# Editing a minibinder against a SnoaL-like protein

The target is a SnoaL-like protein from Pedobacter.

Target sequence: MNLPDLISAFVKAENDYEIDAYVACFTPDAVVFDEGKNHQGRNQIKTWKEETNEKYHTVMEPIEYSGYDDMGKLSAMISGTFEGSPILFSFQFKFADGLIQSLKITN

Starting binder: SRSYFNANIEEIVRSQLRKMRRKPDPEAERAYERFERLDRELVEAGADPRTAQRLLADAFLPFVRAVQAAQEQ

In silico complex, binder last:
């Protein structure tokens, strides 16, 4: 599968549990929407990722990617220690300055 | 519904089937048949929805992987 370099780095950072690399994919003012909550800015995103990694021990397998203008959608299978694993999630991106400005995660 | 799939999985299945019709592959076709048959069997058995979705996800991955491998040839 051919992923844009930024999305490939995002997936690799997730699977390698490299928190600093993960956060570096985002703009300083980025927002992540997950489970009805938002995480604003790199510090909150870092805390959220640390907590979810510790709790769920996730592995992300990309299934399909499509991009248009400054937006992208990654469909990925997520496995982890949560009930109902694995689950297909939608990752909807908006980009600015070659980085992720917003990310919405839904299933 | 006679399927345990959610809208996200159905969207991906439609996408993969379009790719498979454009570039047919016997392994991808067999994987799809196994996946589809499993869904029907789980429906007939009245399987627990969460258990059914987990089992179908495991069958879904080989199908997607086979289609992607055929696309890269």
């Amino acid at each position: 599968m051919n992923l844009p370099d930024l999305i490939s780095a995002f997936v690799k950072a997730e699977n390698d549990y490299e928190i600093d690399a993960y956060v570096a994919c985002f703009t300083p003012d980025a927002v992540v929407f997950d489970e009805g909550k938002n995480h604003q800015g790199r510090n909150q995103i870092k805390t959220w990722k640390e907590e979810t990694n510790e709790k769920y021990h996730t592995v992300m397998e990309p299934i399909e990617y499509s991009g248009y203008d400054d937006m992208g959608k990654l469909s990925a299978m997520i496995s982890g220690t949560f009930e109902g694993s694995p689950i297909l999630f939608s990752f909807q991106f908006k980009f600015a300055d070659g980085l992720i400005q917003s990310l919405k995660i839904t299933n | 519904s006679r399927s345990y799939f959610n809208a996200n999985i159905e969207e991906i299945v439609r996408s993969q089937l379009r790719k498979m019709r454009r570039k047919p592959d016997p392994e991808a076709e067999r994987a799809y048949e196994r996946f589809e048959r499993l869904d029907r069997e789980l429906v007939e058995a009245g399987a627990d929805p969460r258990t059914a979705q987990r089992l179908l996800a495991d069958a879904f991955l080989p199908f997607v992987r086979a289609v992607q491998a055929a696309q890269e040839q």

All structures and binding effects here are computed, not measured.

## Helices 1 and 3 against the target's strands and loop

The first candidate changes the binder from N to E at position 8 and R to E at 18 in helix 1, and from R to A at 54 and A to N at 57 in helix 3. N8 only grazes the target, R18 has no lasting contact, R54 rests on target S85, and A57 on target M77 and P86. The edits are predicted to make it bind better.

E8 forms a salt bridge with target K73, which binder E11 gives up, and a hydrogen bond with target S75. N57 keeps the old packing and hydrogen bonds to the backbone of target P86, which binder D58 now touches too. A54 meets target G84, while E18 stays free. The new polar contacts may explain the gain, though no edit is isolated. This becomes the template, the best design so far, on which further edits are made.

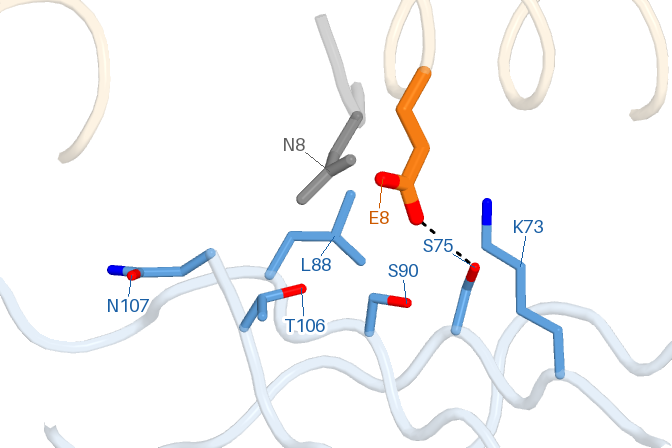
N to E at position 8 near target K73 and S75, with the old side chain gray, the new one orange and target residues blue. Only one of the repeated predictions is pictured each time, with dashes for its possible hydrogen bonds; some don't hold up in repeat predictions, and the text doesn't count them.

Next come E to S at position 8, I to Y at 12, S to R at 15 and L to M at 61. In the template, E8 pairs with target K73, I12 lies against target I63, E64 and L88, S15 hydrogen bonds to target E64, and L61 touches target M77. Predicted affinity sinks far below the template's. No reliable pose emerges, so the damage can't be traced to a particular contact.

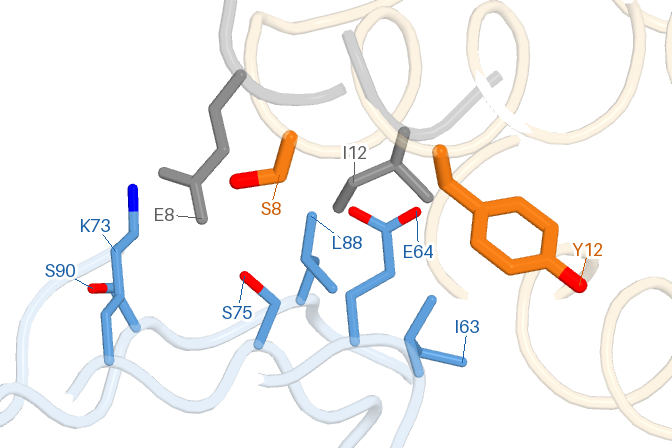
E to S at 8 and I to Y at 12, overlaid on the template's pose near target I63, E64, K73 and L88.

In helix 3, a candidate combines N to A at position 57, D to R at 58 and Q to R at 68. N57 and D58 both contact target P86, while Q68 skims target M1, P62 and I63. The computed verdict is a probable impairment. The pose is uncertain, but alanine cannot make asparagine's side-chain hydrogen bond, which may contribute.

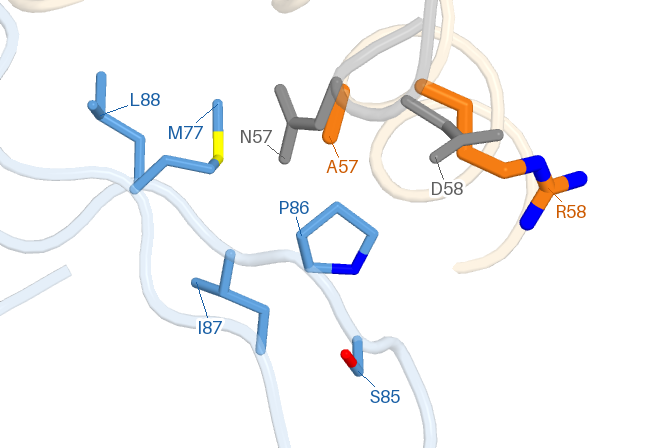
N to A at 57 and D to R at 58, near target M77 and P86.

Further along that helix are F to Q at position 60, V to Y at 64 and R to K at 65, whose old side chains meet target M77, I63 and E61 respectively. With these edits in, the modelled interaction is about as strong as before. Each new residue reaches the same partner, and Y64 adds target M77, but K65 lacks arginine's salt bridge and some packing elsewhere disappears. Gains and losses may cancel, and the template stays.

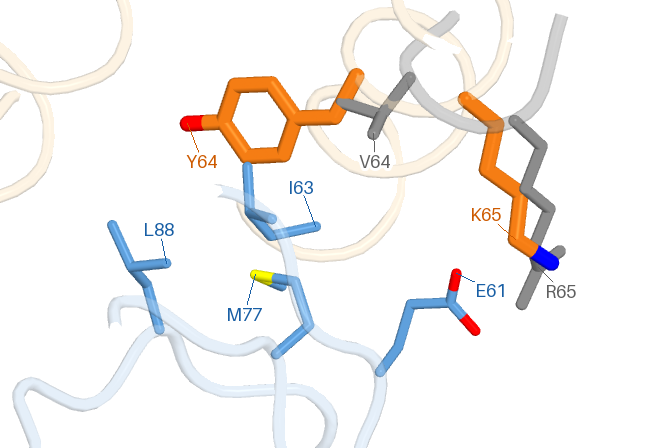
V to Y at 64 and R to K at 65, near target E61, I63 and M77.

## Around target K73 and M77

The next candidate carries E to R at position 8, L to F at 61 and V to A at 64, replacing the partners of target K73, M77 and I63. It is predicted to bind far worse, and has no dependable pose. Arginine could repel the target lysine, and the other edits could spoil the hydrophobic fit.

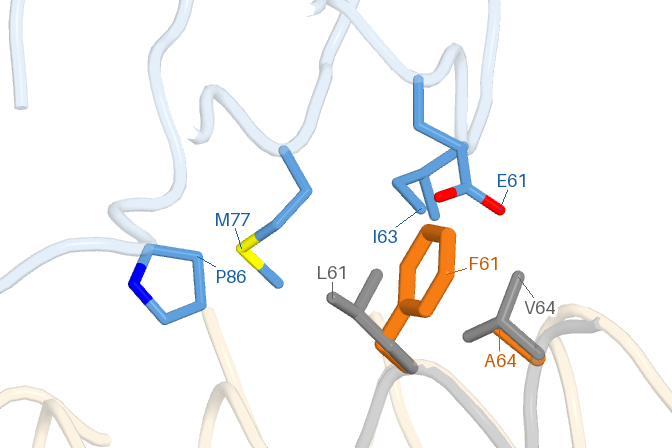
L to F at 61 and V to A at 64, overlaid on the template's pose near target I63 and M77.

E to Q at position 8, alone, removes the charge from the residue that bonds to target K73 and S75. Predicted affinity stays about level with the template's. Q8 loses both polar contacts and leans on target L88 instead, so the salt bridge seems replaceable here. The template keeps E8.

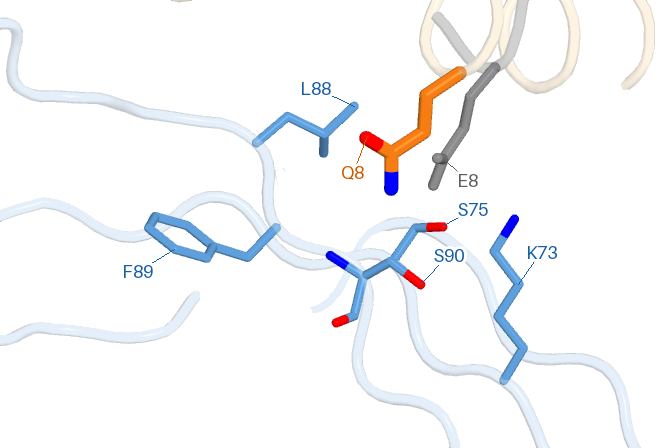
E to Q at 8, near target K73, S75 and L88.

E to Q at position 8 now comes with A to R at 54, L to Y at 61 and Q to R at 68. E8 pairs with target K73, A54 touches target G84, L61 touches target M77, and Q68 is peripheral. The prediction is a large impairment, with no trustworthy pose. Since Q8 is tolerated alone, suspicion falls on the other edits or their combination.

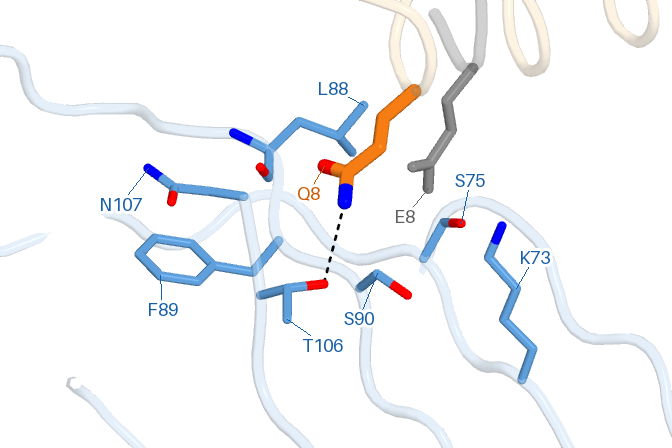
E to Q at 8, with target K73, S75, L88 and their neighbors.

Another candidate makes I to F at position 9, F to M at 60, L to F at 61 and R to N at 65. I9 sits on target L88, F60 and L61 on target M77, and R65 pairs with target E61. Once these are introduced, the predicted interaction weakens sharply and the pose is unresolved. The hydrophobic positions stay hydrophobic, so their shape may matter, as may the lost charge at 65.

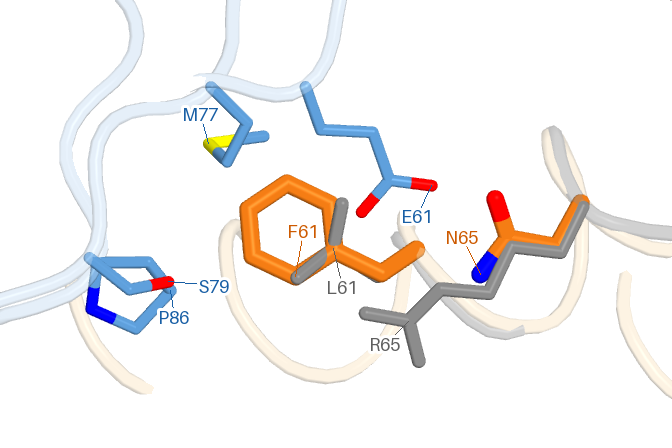
L to F at 61 and R to N at 65, overlaid on the template's pose near target E61 and M77.

## Polar positions along the helices

S to E at position 15, D to A at 58 and Q to L at 68 replace a hydrogen bond partner of target E64, a neighbor of target P86 and a residue at the rim. The candidate is expected to bind worse. Its placement is uncertain, but a glutamate beside target E64 would plausibly be repelled.

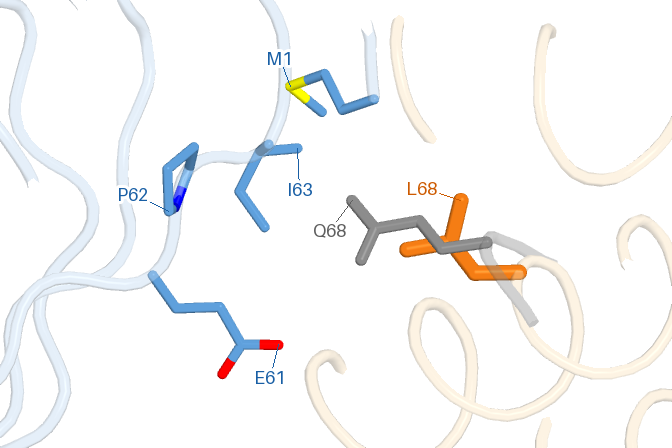
Q to L at 68, near target M1, P62 and I63.

Then come E to D at position 8, Q to L at 16 and Q to A at 68. E8 bonds to target K73 and S75, while both glutamines only brush the area around target I63. Computed affinity falls below the template's, without a settled pose. Aspartate keeps the charge but has less reach, which is one possible cause among these edits.

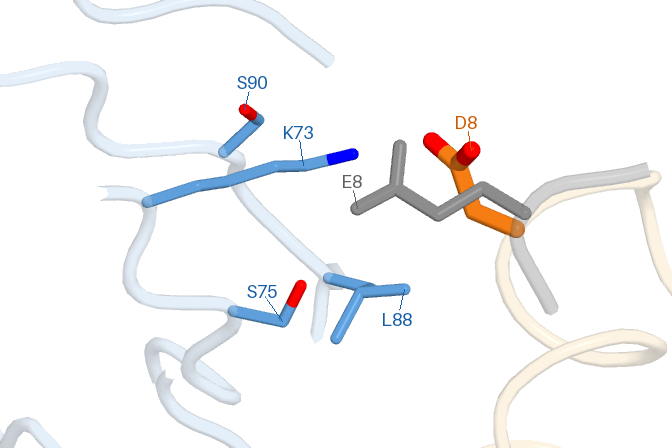
E to D at 8, near target K73 and S75.

D to A at position 58, alone, trims the side chain lying on target P86. The prediction is a probable wash. A58 hardly reaches that proline, and binder F60 leaves target M77, so neither contact looks essential. This suggests the earlier loss with A58 involved the edits at 15 or 68. The template keeps D58.

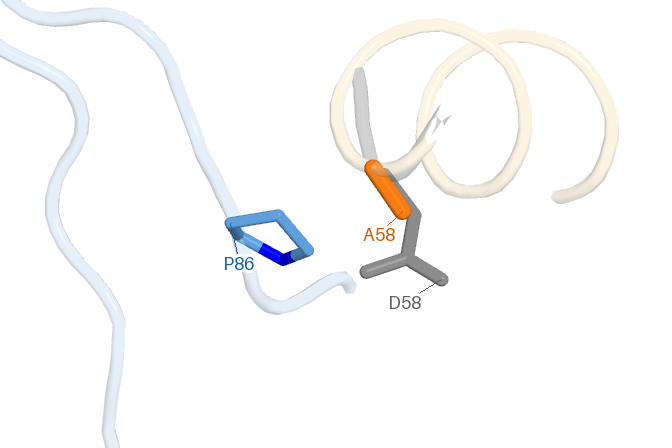
D to A at 58, beside target P86.

Q to R at position 53 edits a helix 3 residue with no persistent target contact. With it in place, the modelled interaction strengthens. R53 has no steady partner either. Elsewhere, R50 gains packing against target G84 and L61 against target E61, while I12 loses target I63 and F60 loses target M77. These shifts don't clearly explain the gain. R53 joins the template.

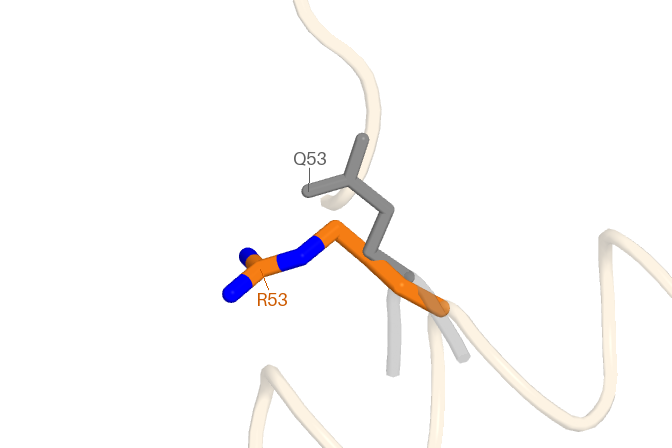
Q to R at 53, with no target residue close enough to draw.

## Around target L88 and E64

The next candidate has I to D at position 12, A to G at 54, L to Y at 61 and R to N at 65. I12 covers target L88, A54 grazes the target's G84 loop, L61 touches target E61 and M77, and R65 pairs with target E61. It is predicted to bind far worse and cannot be placed reliably. A charge on a hydrophobic contact and a glycine within a helix are both plausible costs.

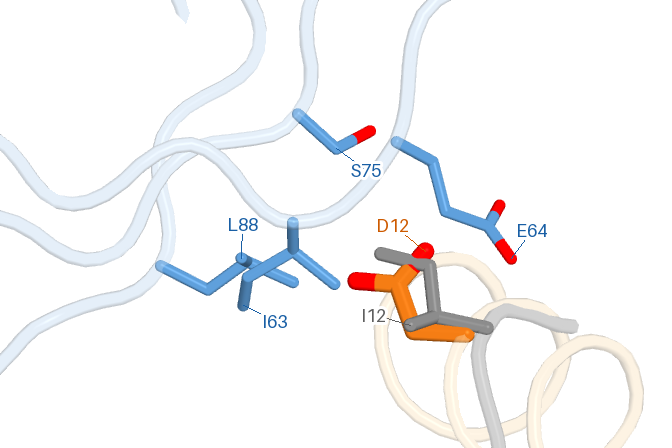
I to D at 12, overlaid on the template's pose near target I63, E64 and L88.

Another combines E to Q at position 8, I to L at 12, R to I at 50 and A to F at 54. E8 and R50 form salt bridges with target K73 and E83, I12 meets target L88, and A54 lies near target G84. Expected affinity drops far below the template's. With no clear pose, crowding by F54 and the loss of both charge pairs are only guesses.

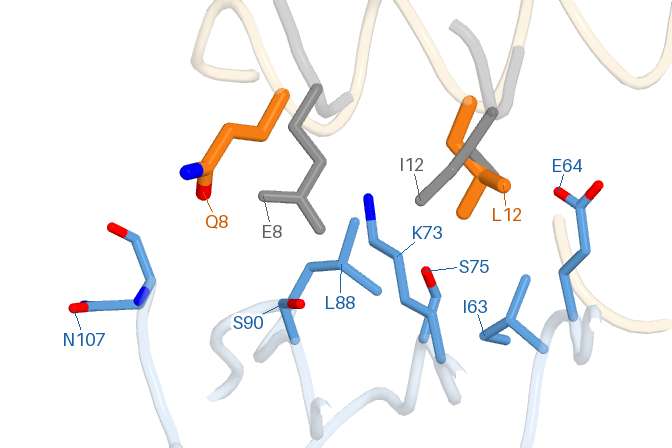
I to L at 12 and E to Q at 8, near target E64, K73 and L88.

Within helix 1, a candidate makes A to P at position 7, I to L at 9 and S to R at 15. A7 has no regular partner, I9 rests on target L88, and S15 hydrogen bonds to target E64. The computed result is a large improvement.

R15 lies along target E64 and forms a salt bridge with it, while binder Q16 and K19 give up their bonds to that glutamate. L9 keeps target L88, and P7 has no steady contact. E8 also gains target L88, and F60 gains target I63. Arginine looks like a major contributor, but it also appeared in an earlier candidate that fared far worse, so its surroundings presumably matter. All three edits enter the template.

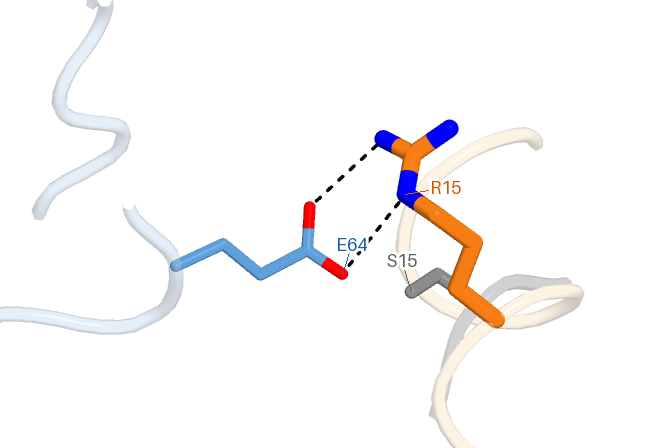
S to R at 15, beside target E64.

R to K at position 15, alone, keeps the positive charge on the residue paired with target E64. Once lysine is introduced, the predicted interaction weakens greatly. K15 still touches that glutamate but makes no salt bridge, and binder Q16 and K19 resume their bonds to it. Charge alone seems insufficient: arginine's longer reach and flat guanidinium group probably suit this carboxylate better. R15 stays.

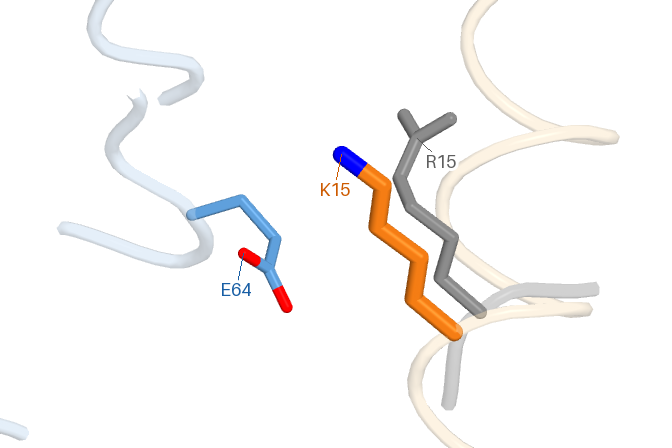
R to K at 15, beside target E64.

E to K at position 8, R to F at 15 and R to V at 50 replace the salt bridge partners of target K73 and E64, plus a residue that now just skims target E83. The prediction is a severe impairment, with no credible pose. Losing R15 is a likely cause given the lysine result, and K8 may also repel target K73.

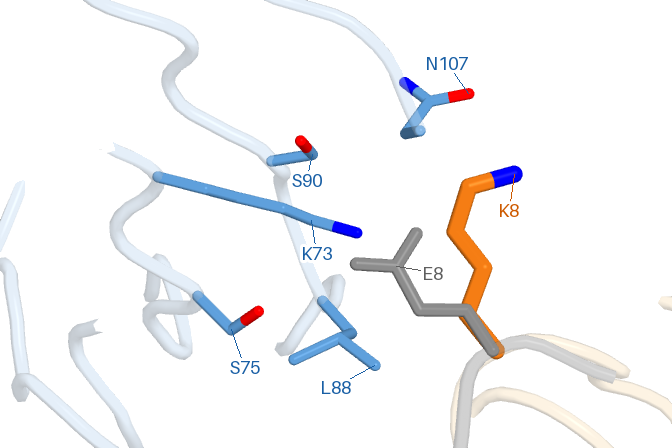
E to K at 8, overlaid on the template's pose near target K73, S75 and L88.

## The whole interface

The best design carries P7, E8, L9, R15, E18, R53, A54 and N57. It is predicted to bind far better than the starting binder, and its interface is modelled with confidence.

Final sequence: SRSYFNPELEEIVRRQLEKMRRKPDPEAERAYERFERLDRELVEAGADPRTARALLNDAFLPFVRAVQAAQEQ

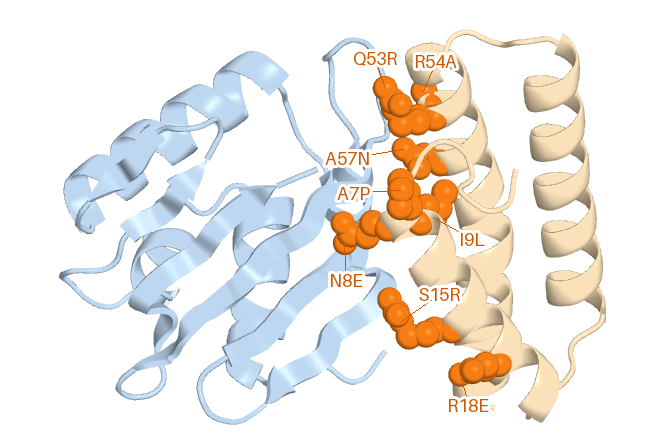
The final complex, with the target pale blue, the binder pale orange and side chains that differ from the start as orange spheres.

On helix 1, the predictions favor arginine at position 15 against target E64, and lysine is no substitute. They favor aliphatic side chains at 9 and 12 over target L88. At 8, glutamate pairs with target K73, although glutamine does about as well when tried alone.

On helix 3, the favored design puts L61 on target M77, F60 and V64 on target I63, N57 at the backbone of target P86, R65 opposite target E61, and a small alanine at 54. Arginine at 53 helps without an evident contact. Position 58 tolerates alanine, and 60, 64 and 65 tolerate one joint replacement.

The predictions argue against replacing L61, since every candidate with methionine or an aromatic there fares far worse. They also discourage a positive charge facing target K73, a negative one facing target E64, a replacement for I12, and bulk at 54. Each of these warnings comes from candidates with several edits, so they are less certain than the preference for arginine at 15.